Interviewer: The target is a bacterial BrnT family toxin: MVYTKNKSFSFEWDNLKSEKNLKKHGVSFELAMTVFDDPWAWITTDEKHSTVTEVREWIVGLSDNGVLVVVFTKRLHGKVYRIISARAASRRERRIYEDFKKLSF

The starting nanobody, numbered sequentially like the target, is: EVKLVESGGGLVQPGGSLRLSCAASGFTYDFNLAGWYRQTPGKQRDLVADINILDGIRYGDSVKGRFTISRDNTKNTVYLQMNSLKPEDTAVYYCARLTVVDLEPYKYWGQGTQVTVSS

Co-folded model of the target and the binder:
Amino acid sequence: MVYTKNKSFSFEWDNLKSEKNLKKHGVSFELAMTVFDDPWAWITTDEKHSTVTEVREWIVGLSDNGVLVVVFTKRLHGKVYRIISARAASRRERRIYEDFKKLSF
Amino acid sequence: EVKLVESGGGLVQPGGSLRLSCAASGFTYDFNLAGWYRQTPGKQRDLVADINILDGIRYGDSVKGRFTISRDNTKNTVYLQMNSLKPEDTAVYYCARLTVVDLEPYKYWGQGTQVTVSS
Repeated sequence: MVYTKNKSFSFEWDNLKSEKNLKKHGVSFELAMTVFDDPWAWITTDEKHSTVTEVREWIVGLSDNGVLVVVFTKRLHGKVYRIISARAASRRERRIYEDFKKLSF
Repeated sequence: EVKLVESGGGLVQPGGSLRLSCAASGFTYDFNLAGWYRQTPGKQRDLVADINILDGIRYGDSVKGRFTISRDNTKNTVYLQMNSLKPEDTAVYYCARLTVVDLEPYKYWGQGTQVTVSS
């Protein structure tokens, strides 16, 4: 069984933040957006770093180069996803990703 | 506490249609994966359809082209439109959700709704 791809949103980011993220974490935002093609990715709210006007979310999923954690926020009623940061997933985060896949239907 | 309630099952003739609903009540969380399973006596639950948080959809082979899964986030509800029903579709239909809370995955099941396709 194969998931259909039905992506109805686009990405944006600050280019200076993307350059800083690449230097700090070794992850480009171009790589980070490939996580959103993983049908097994999971998303949760980042309550610590969310505000009333900006809800930040984590997506954890398989990119073109390993499992990443990508922090993003939704704009324009979910038509635009703004990437805020990205890094490689920790060992624990990769285990939770694999556990989520095992629980899938 | 999340509770999933299925509705829309019943008796229908072959070739007929039904629309199942799965509403979350109590607390509302976005699901990471939501879907429909069906079970006949003495068998394991089979995947009918699921939809992920990115709107990726998959169908079981026997229902592809006849069933459509969809969601309405404003009602926290997932639907299964069932067309061209066959006697082989007779089963108890369960909805399920998979979510991640505090970095822990959780799976929730509804109590099931009977679908019977018979002359």

Designer: All structures and binding effects here are computed predictions, not experimental measurements.

Interviewer: What does binder Leu98 to Phe do in CDR3?

Designer: It is expected to hurt. The ring keeps leucine's contacts with target Phe100 and Leu103 but loses Ser104, while binder Tyr37 loses its packing and hydrogen bond with target Phe105.

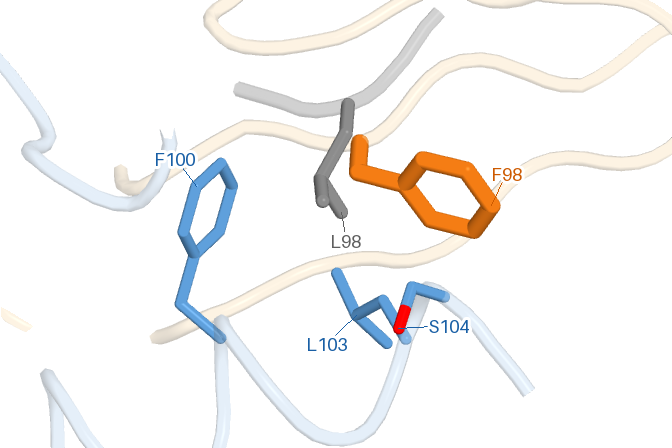
Leu98 to Phe, with the old side chain gray, the new one orange, and target Phe100, Leu103 and Ser104 blue. The close-ups each come from a single predicted structure, whose polar contacts are dashed; the text follows the consensus of the predictions, so the two can differ.

Interviewer: Back on the starting design, what about Gly56 to Asp and Ile57 to Leu in CDR2, with Pro105 to Glu in CDR3?

Designer: Predicted binding is reduced. Asp56 gains a salt bridge to target Lys5, but Leu57 loses a hydrogen bond to target Thr4, and Glu105 gives up proline's packing against target Asp99 and Phe100. Those losses may outweigh the gain.

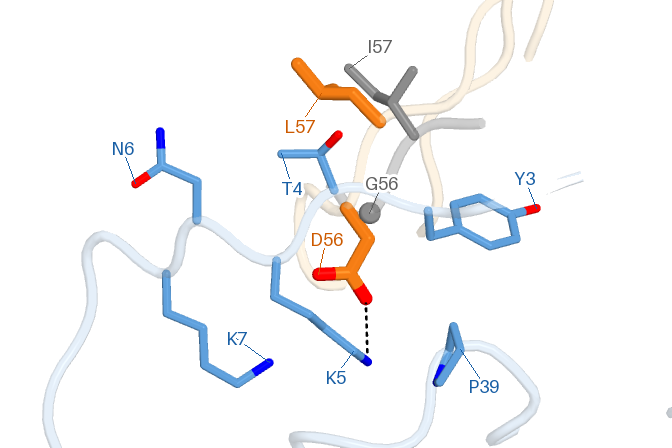
Gly56 to Asp and Ile57 to Leu, near target Tyr3, Thr4 and Lys5.

Interviewer: And Asn32 to Gly in CDR1, Arg58 to Lys in CDR2, and Leu98 to Ile?

Designer: This candidate is computed to be unfavorable and cannot be placed reliably. Glycine removes a side chain that lies against target Trp42 and Phe100, which may contribute.

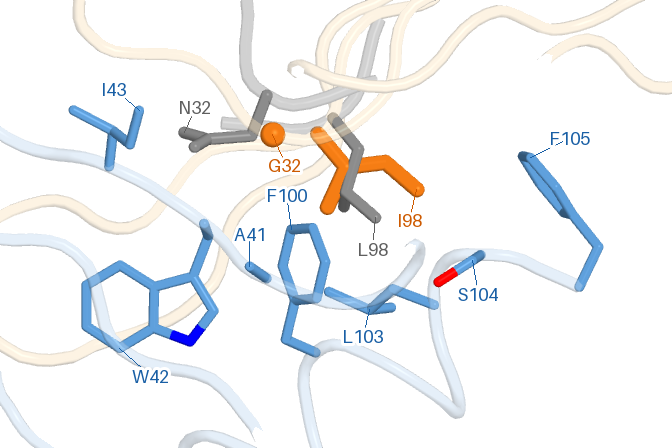
Leu98 to Ile and Asn32 to Gly, near target Trp42, Phe100 and Leu103.

Interviewer: Suppose Arg58 to Lys comes with Tyr59 to Ser, Ala96 to Tyr and Leu98 to Pro?

Designer: Binding is far less likely, by the model, and the new contacts are uncertain. Tyrosine might crowd target Phe105, where Ala96 rests, and proline might distort CDR3. The starting design remains the running best.

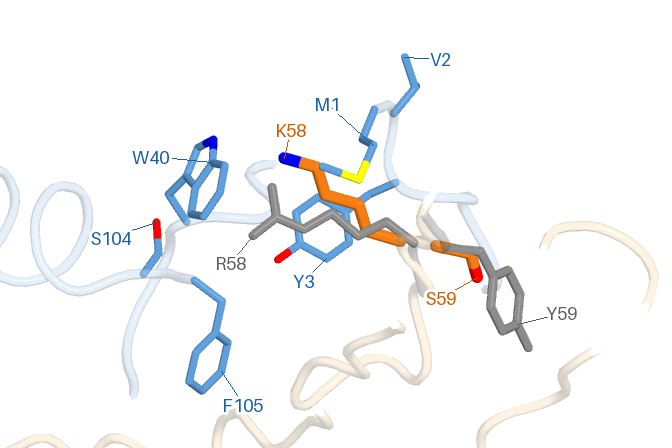
Arg58 to Lys and Tyr59 to Ser, overlaid on the earlier pose near target Met1 and Tyr3.

Interviewer: How about Leu98 to Phe, Tyr106 to Leu and Lys107 to Ala, all in CDR3?

Designer: Predicted binding is improved, making this the running best. Phe98 covers target Phe100, Leu103 and Ser104. Ala107 packs against target Leu103, replacing lysine's hydrogen bond to that residue's backbone, and Leu106 grazes it too. Since Phe98 alone is unfavorable, the neighboring substitutions probably matter.

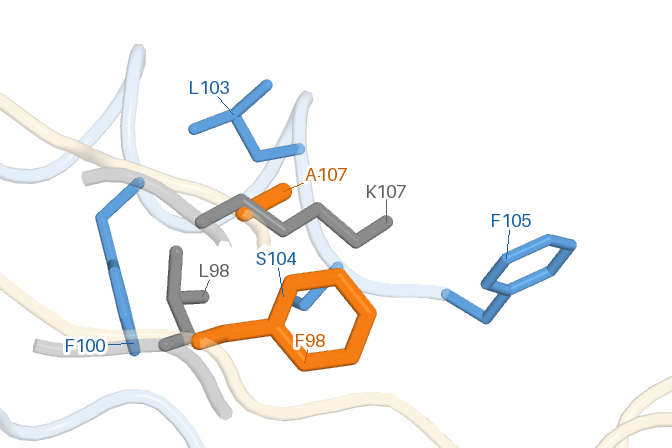
Leu98 to Phe and Lys107 to Ala, near target Phe100, Leu103 and Ser104.

Interviewer: From there, what follows from Asn32 to Phe, Leu54 to Glu and Arg58 to Tyr?

Designer: They are expected to hurt greatly, and no dependable arrangement emerges. Leu54, in CDR2, sits against target Phe36, Ile43 and Tyr81, a largely nonpolar patch that plausibly disfavors a charge.

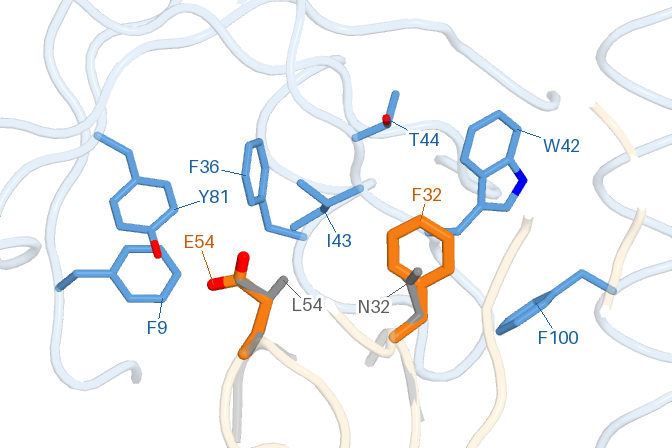
Asn32 to Phe and Leu54 to Glu, overlaid on the earlier pose near target Phe36, Trp42 and Ile43.

Interviewer: What about Gly56 to Ile alone?

Designer: It is computed to be favorable and joins the running best. Glycine makes no lasting contact, whereas isoleucine lies along target Asp37, Asp38 and Pro39, apparently covering unused surface. Binder Asn52 also gains packing with target Pro39 and a hydrogen bond to the Asp38 backbone.

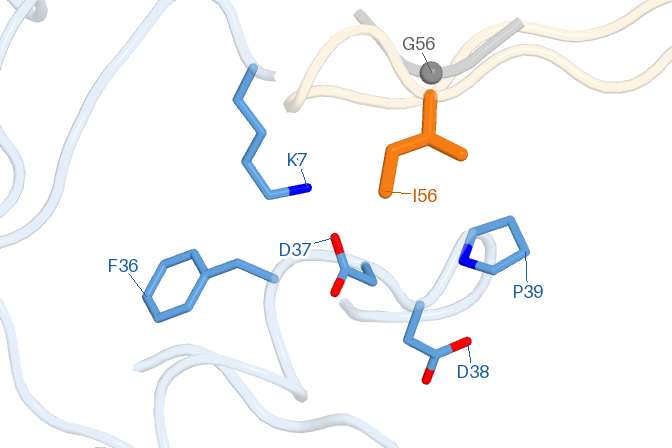
Gly56 to Ile, near target Asp37, Asp38 and Pro39.

Interviewer: And Asp30 to Glu in CDR1, with Ile56 to Arg and Pro105 to Ala?

Designer: Predicted binding is reduced, so these are not kept. Arg56 forms a salt bridge with target Asp37 but loses Asp38, and Ala105 lacks proline's contacts with target Ile96 and Leu103. Position 30 has no steady contact either way, so lost packing is a plausible cause.

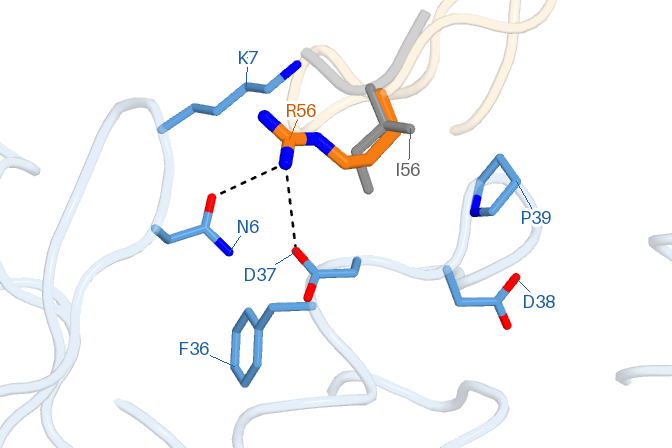
Ile56 to Arg, near target Asp37, Asp38 and Pro39.

Interviewer: What happens with Asp50 to Gly and Leu54 to Asp in CDR2, plus Ala107 to Val?

Designer: The combination is computed to be strongly unfavorable, with no trustworthy placement. Again an acid replaces the leucine facing target Phe36 and Ile43, although its effect is not isolated.

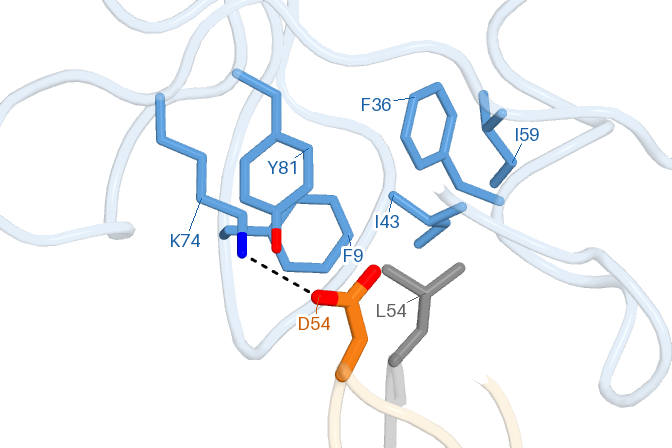
Leu54 to Asp, near target Phe9, Phe36 and Ile43.

Interviewer: How does Asn32 to Gln fare with CDR3's Thr99 to Asp, Asp102 to Gly and Leu103 to Gly?

Designer: The set is expected to help and becomes the running best. Gln32 preserves packing with target Trp42 and Phe100 and the hydrogen bond to the Ile43 backbone. Binder position 99 still only brushes target Phe100, both glycines skim target Arg92, and leucine's packing against target Ile96 fades. These contacts do not explain the gain.

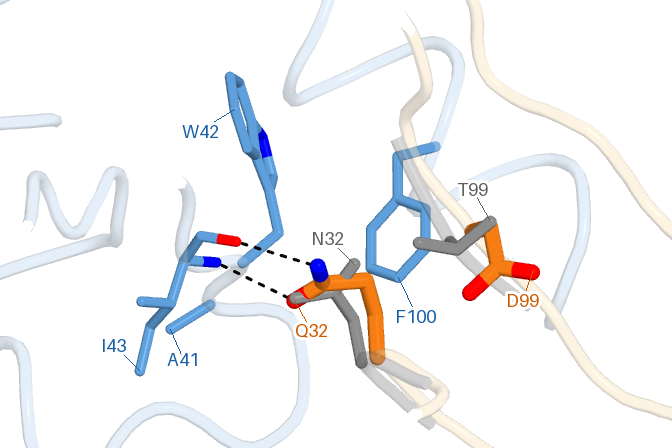
Asn32 to Gln and Thr99 to Asp, near target Trp42, Ile43 and Phe100.

Interviewer: What about Leu33 to Ser in CDR1 and Ile53 to Val in CDR2, with Phe98 to Asn and Gly103 to Glu?

Designer: Predicted binding is essentially unchanged, so the running best stands. Position 33 stays marginal, and Val53 still meets target Ile43. Asn98 hydrogen-bonds to target Ser104 and Glu103 pairs with target Arg92, perhaps offsetting the loss of nonpolar bulk.

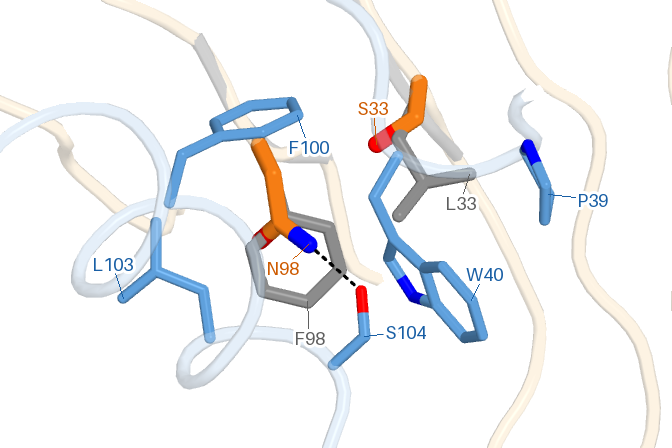
Phe98 to Asn and Leu33 to Ser, near target Phe100, Leu103 and Ser104.

Interviewer: And Gln32 to Asp, Ile56 to Gly, Phe98 to Leu and Asp99 to Thr?

Designer: By the model, this candidate is far less likely to bind. Positions 32, 98 and 99 keep their contacts, but Gly56 abandons target Asp37, Asp38 and Pro39. That loss probably contributes, as may the new charge at 32.

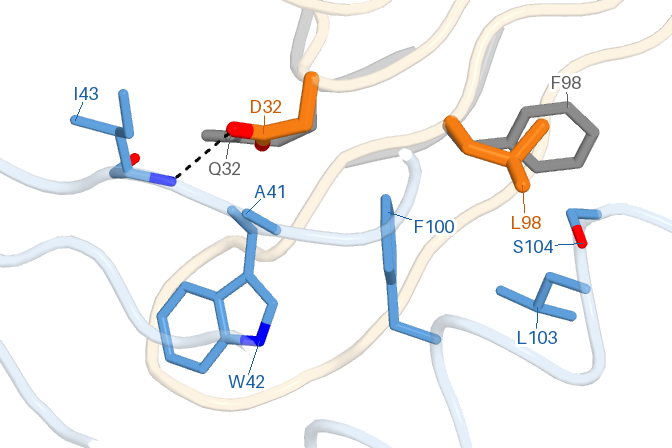
Gln32 to Asp and Phe98 to Leu, near target Trp42, Phe100 and Leu103.

Interviewer: What does Phe98 to Trp do by itself?

Designer: It is expected to hurt. Tryptophan adds contact with target Phe105 and a hydrogen bond to the target Leu103 backbone, but binder Ala107 loses its packing on that leucine. The larger ring may displace its neighbor.

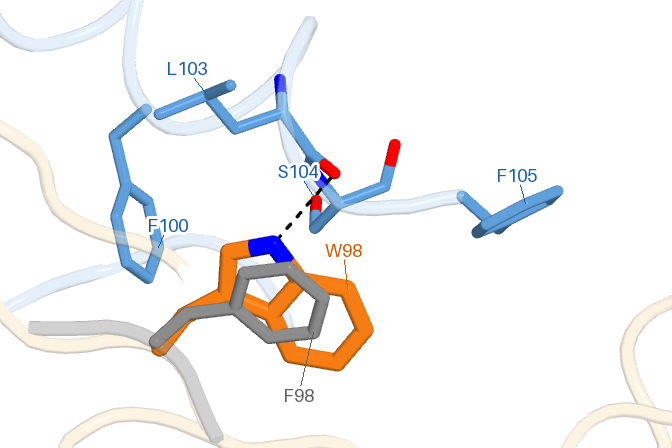
Phe98 to Trp, near target Phe100, Leu103 and Phe105.

Interviewer: Within CDR3, what about Phe98 to His, Val100 to Phe, Gly102 to Asp and Pro105 to Ile?

Designer: Predicted binding is sharply reduced. Binder position 100 trades target Phe100 for Thr44, position 105 loses target Asp99 and Leu103, and Ala107 also leaves that leucine. The loop seems to fit the target helix less well.

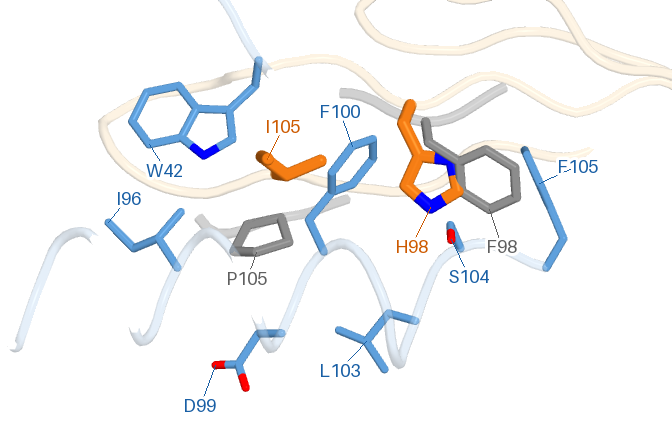
Pro105 to Ile and Phe98 to His, near target Trp42, Phe100 and Leu103.

Interviewer: And Asn52 to Val, Arg58 to Ile, Val100 to Leu and Pro105 to Tyr?

Designer: They are computed to be very unfavorable, leaving the binding geometry unclear. Valine's side chain cannot reproduce Asn52's hydrogen bonds to the backbone of target Asp38 and Pro39, and tyrosine may be too large for proline's place.

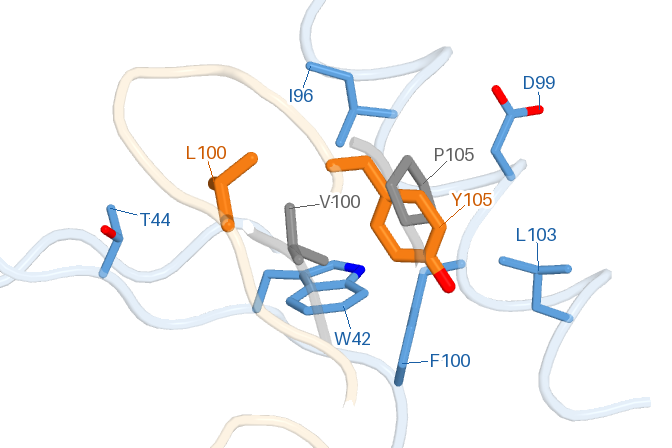
Pro105 to Tyr and Val100 to Leu, near target Trp42, Ile96 and Phe100.

Interviewer: What about just Gln32 to Tyr?

Designer: It is expected to hurt badly. Tyrosine retains glutamine's contacts and adds packing against target Ile43, so the contacts offer no explanation. A rigid ring may suit this site poorly.

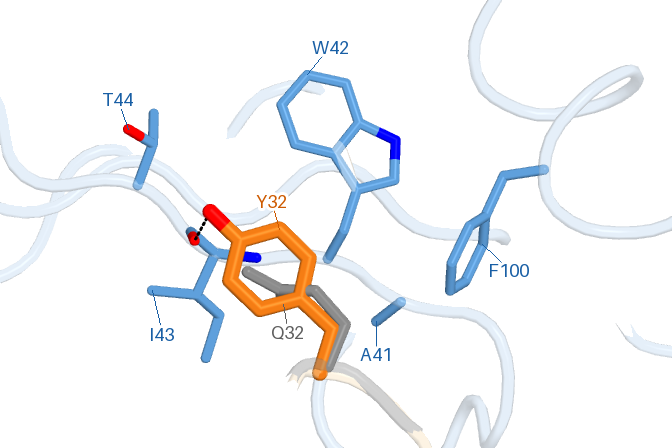
Gln32 to Tyr, near target Trp42, Ile43 and Phe100.

Interviewer: And Gln32 to His, with Gly102 to Ile and Ala107 to Lys?

Designer: Predicted binding is greatly reduced. His32 makes the same contacts as tyrosine, Ile102 has no stable partner, and Lys107 regains its hydrogen bond to target Leu103. Binder Pro105 loses target Ile96. A ring at 32 is again suspect, though not isolated here.

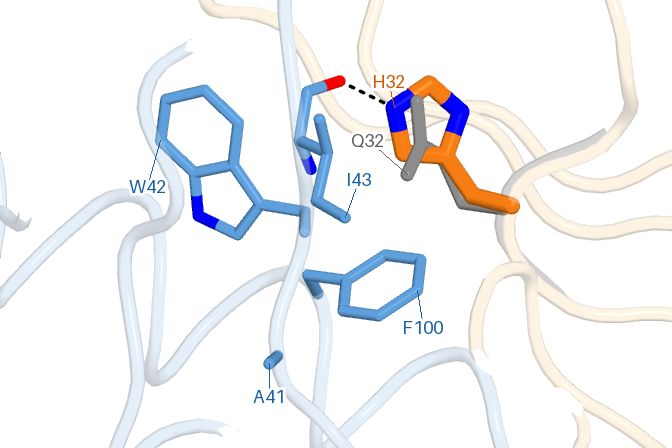
Gln32 to His, near target Trp42, Ile43 and Phe100.

Interviewer: Which design comes out best overall?

Designer: The one carrying Asn32 to Gln, Gly56 to Ile, Leu98 to Phe, Thr99 to Asp, Asp102 to Gly, Leu103 to Gly, Tyr106 to Leu and Lys107 to Ala. Its predicted binding is greatly improved over the start, and its interface is modelled with confidence.

Its sequence is: EVKLVESGGGLVQPGGSLRLSCAASGFTYDFQLAGWYRQTPGKQRDLVADINILDIIRYGDSVKGRFTISRDNTKNTVYLQMNSLKPEDTAVYYCARFDVVGGEPLAYWGQGTQVTVSS

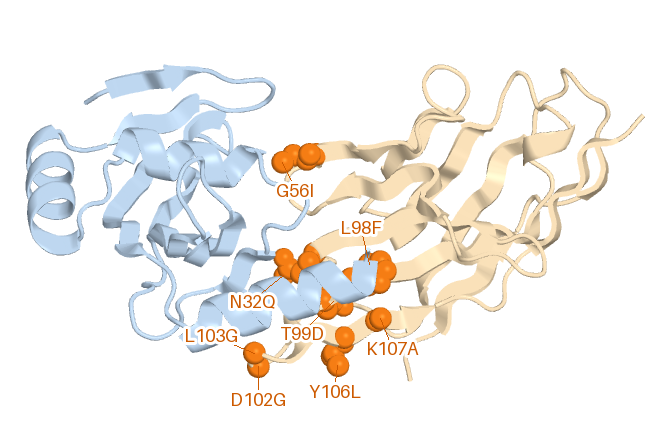
The whole complex, with the target pale blue, the binder pale orange, and side chains that differ from the start as orange spheres.

Interviewer: What does this target want from a binder?

Designer: The predictions favor nonpolar packing supported by hydrogen bonds to the target backbone. At binder position 32, they favor an amide, Gln or Asn, beside target Trp42 and Ile43. In CDR2, they favor Leu54 against target Phe36 and Ile43, with Ile56 and hydrogen-bonding Asn52 around target Pro39. In CDR3, compact Val100, Pro105 and Ala107 join Phe98 along the target helix bearing Phe100 and Leu103, though the preference at 98 depends on context.

They disfavor rings at 32 and tryptophan at 98. Acids at 54 and replacements for Pro105 also look risky, although these appear only alongside other substitutions. An added salt bridge or hydrogen bond does not reliably improve predicted binding, especially when existing packing is lost.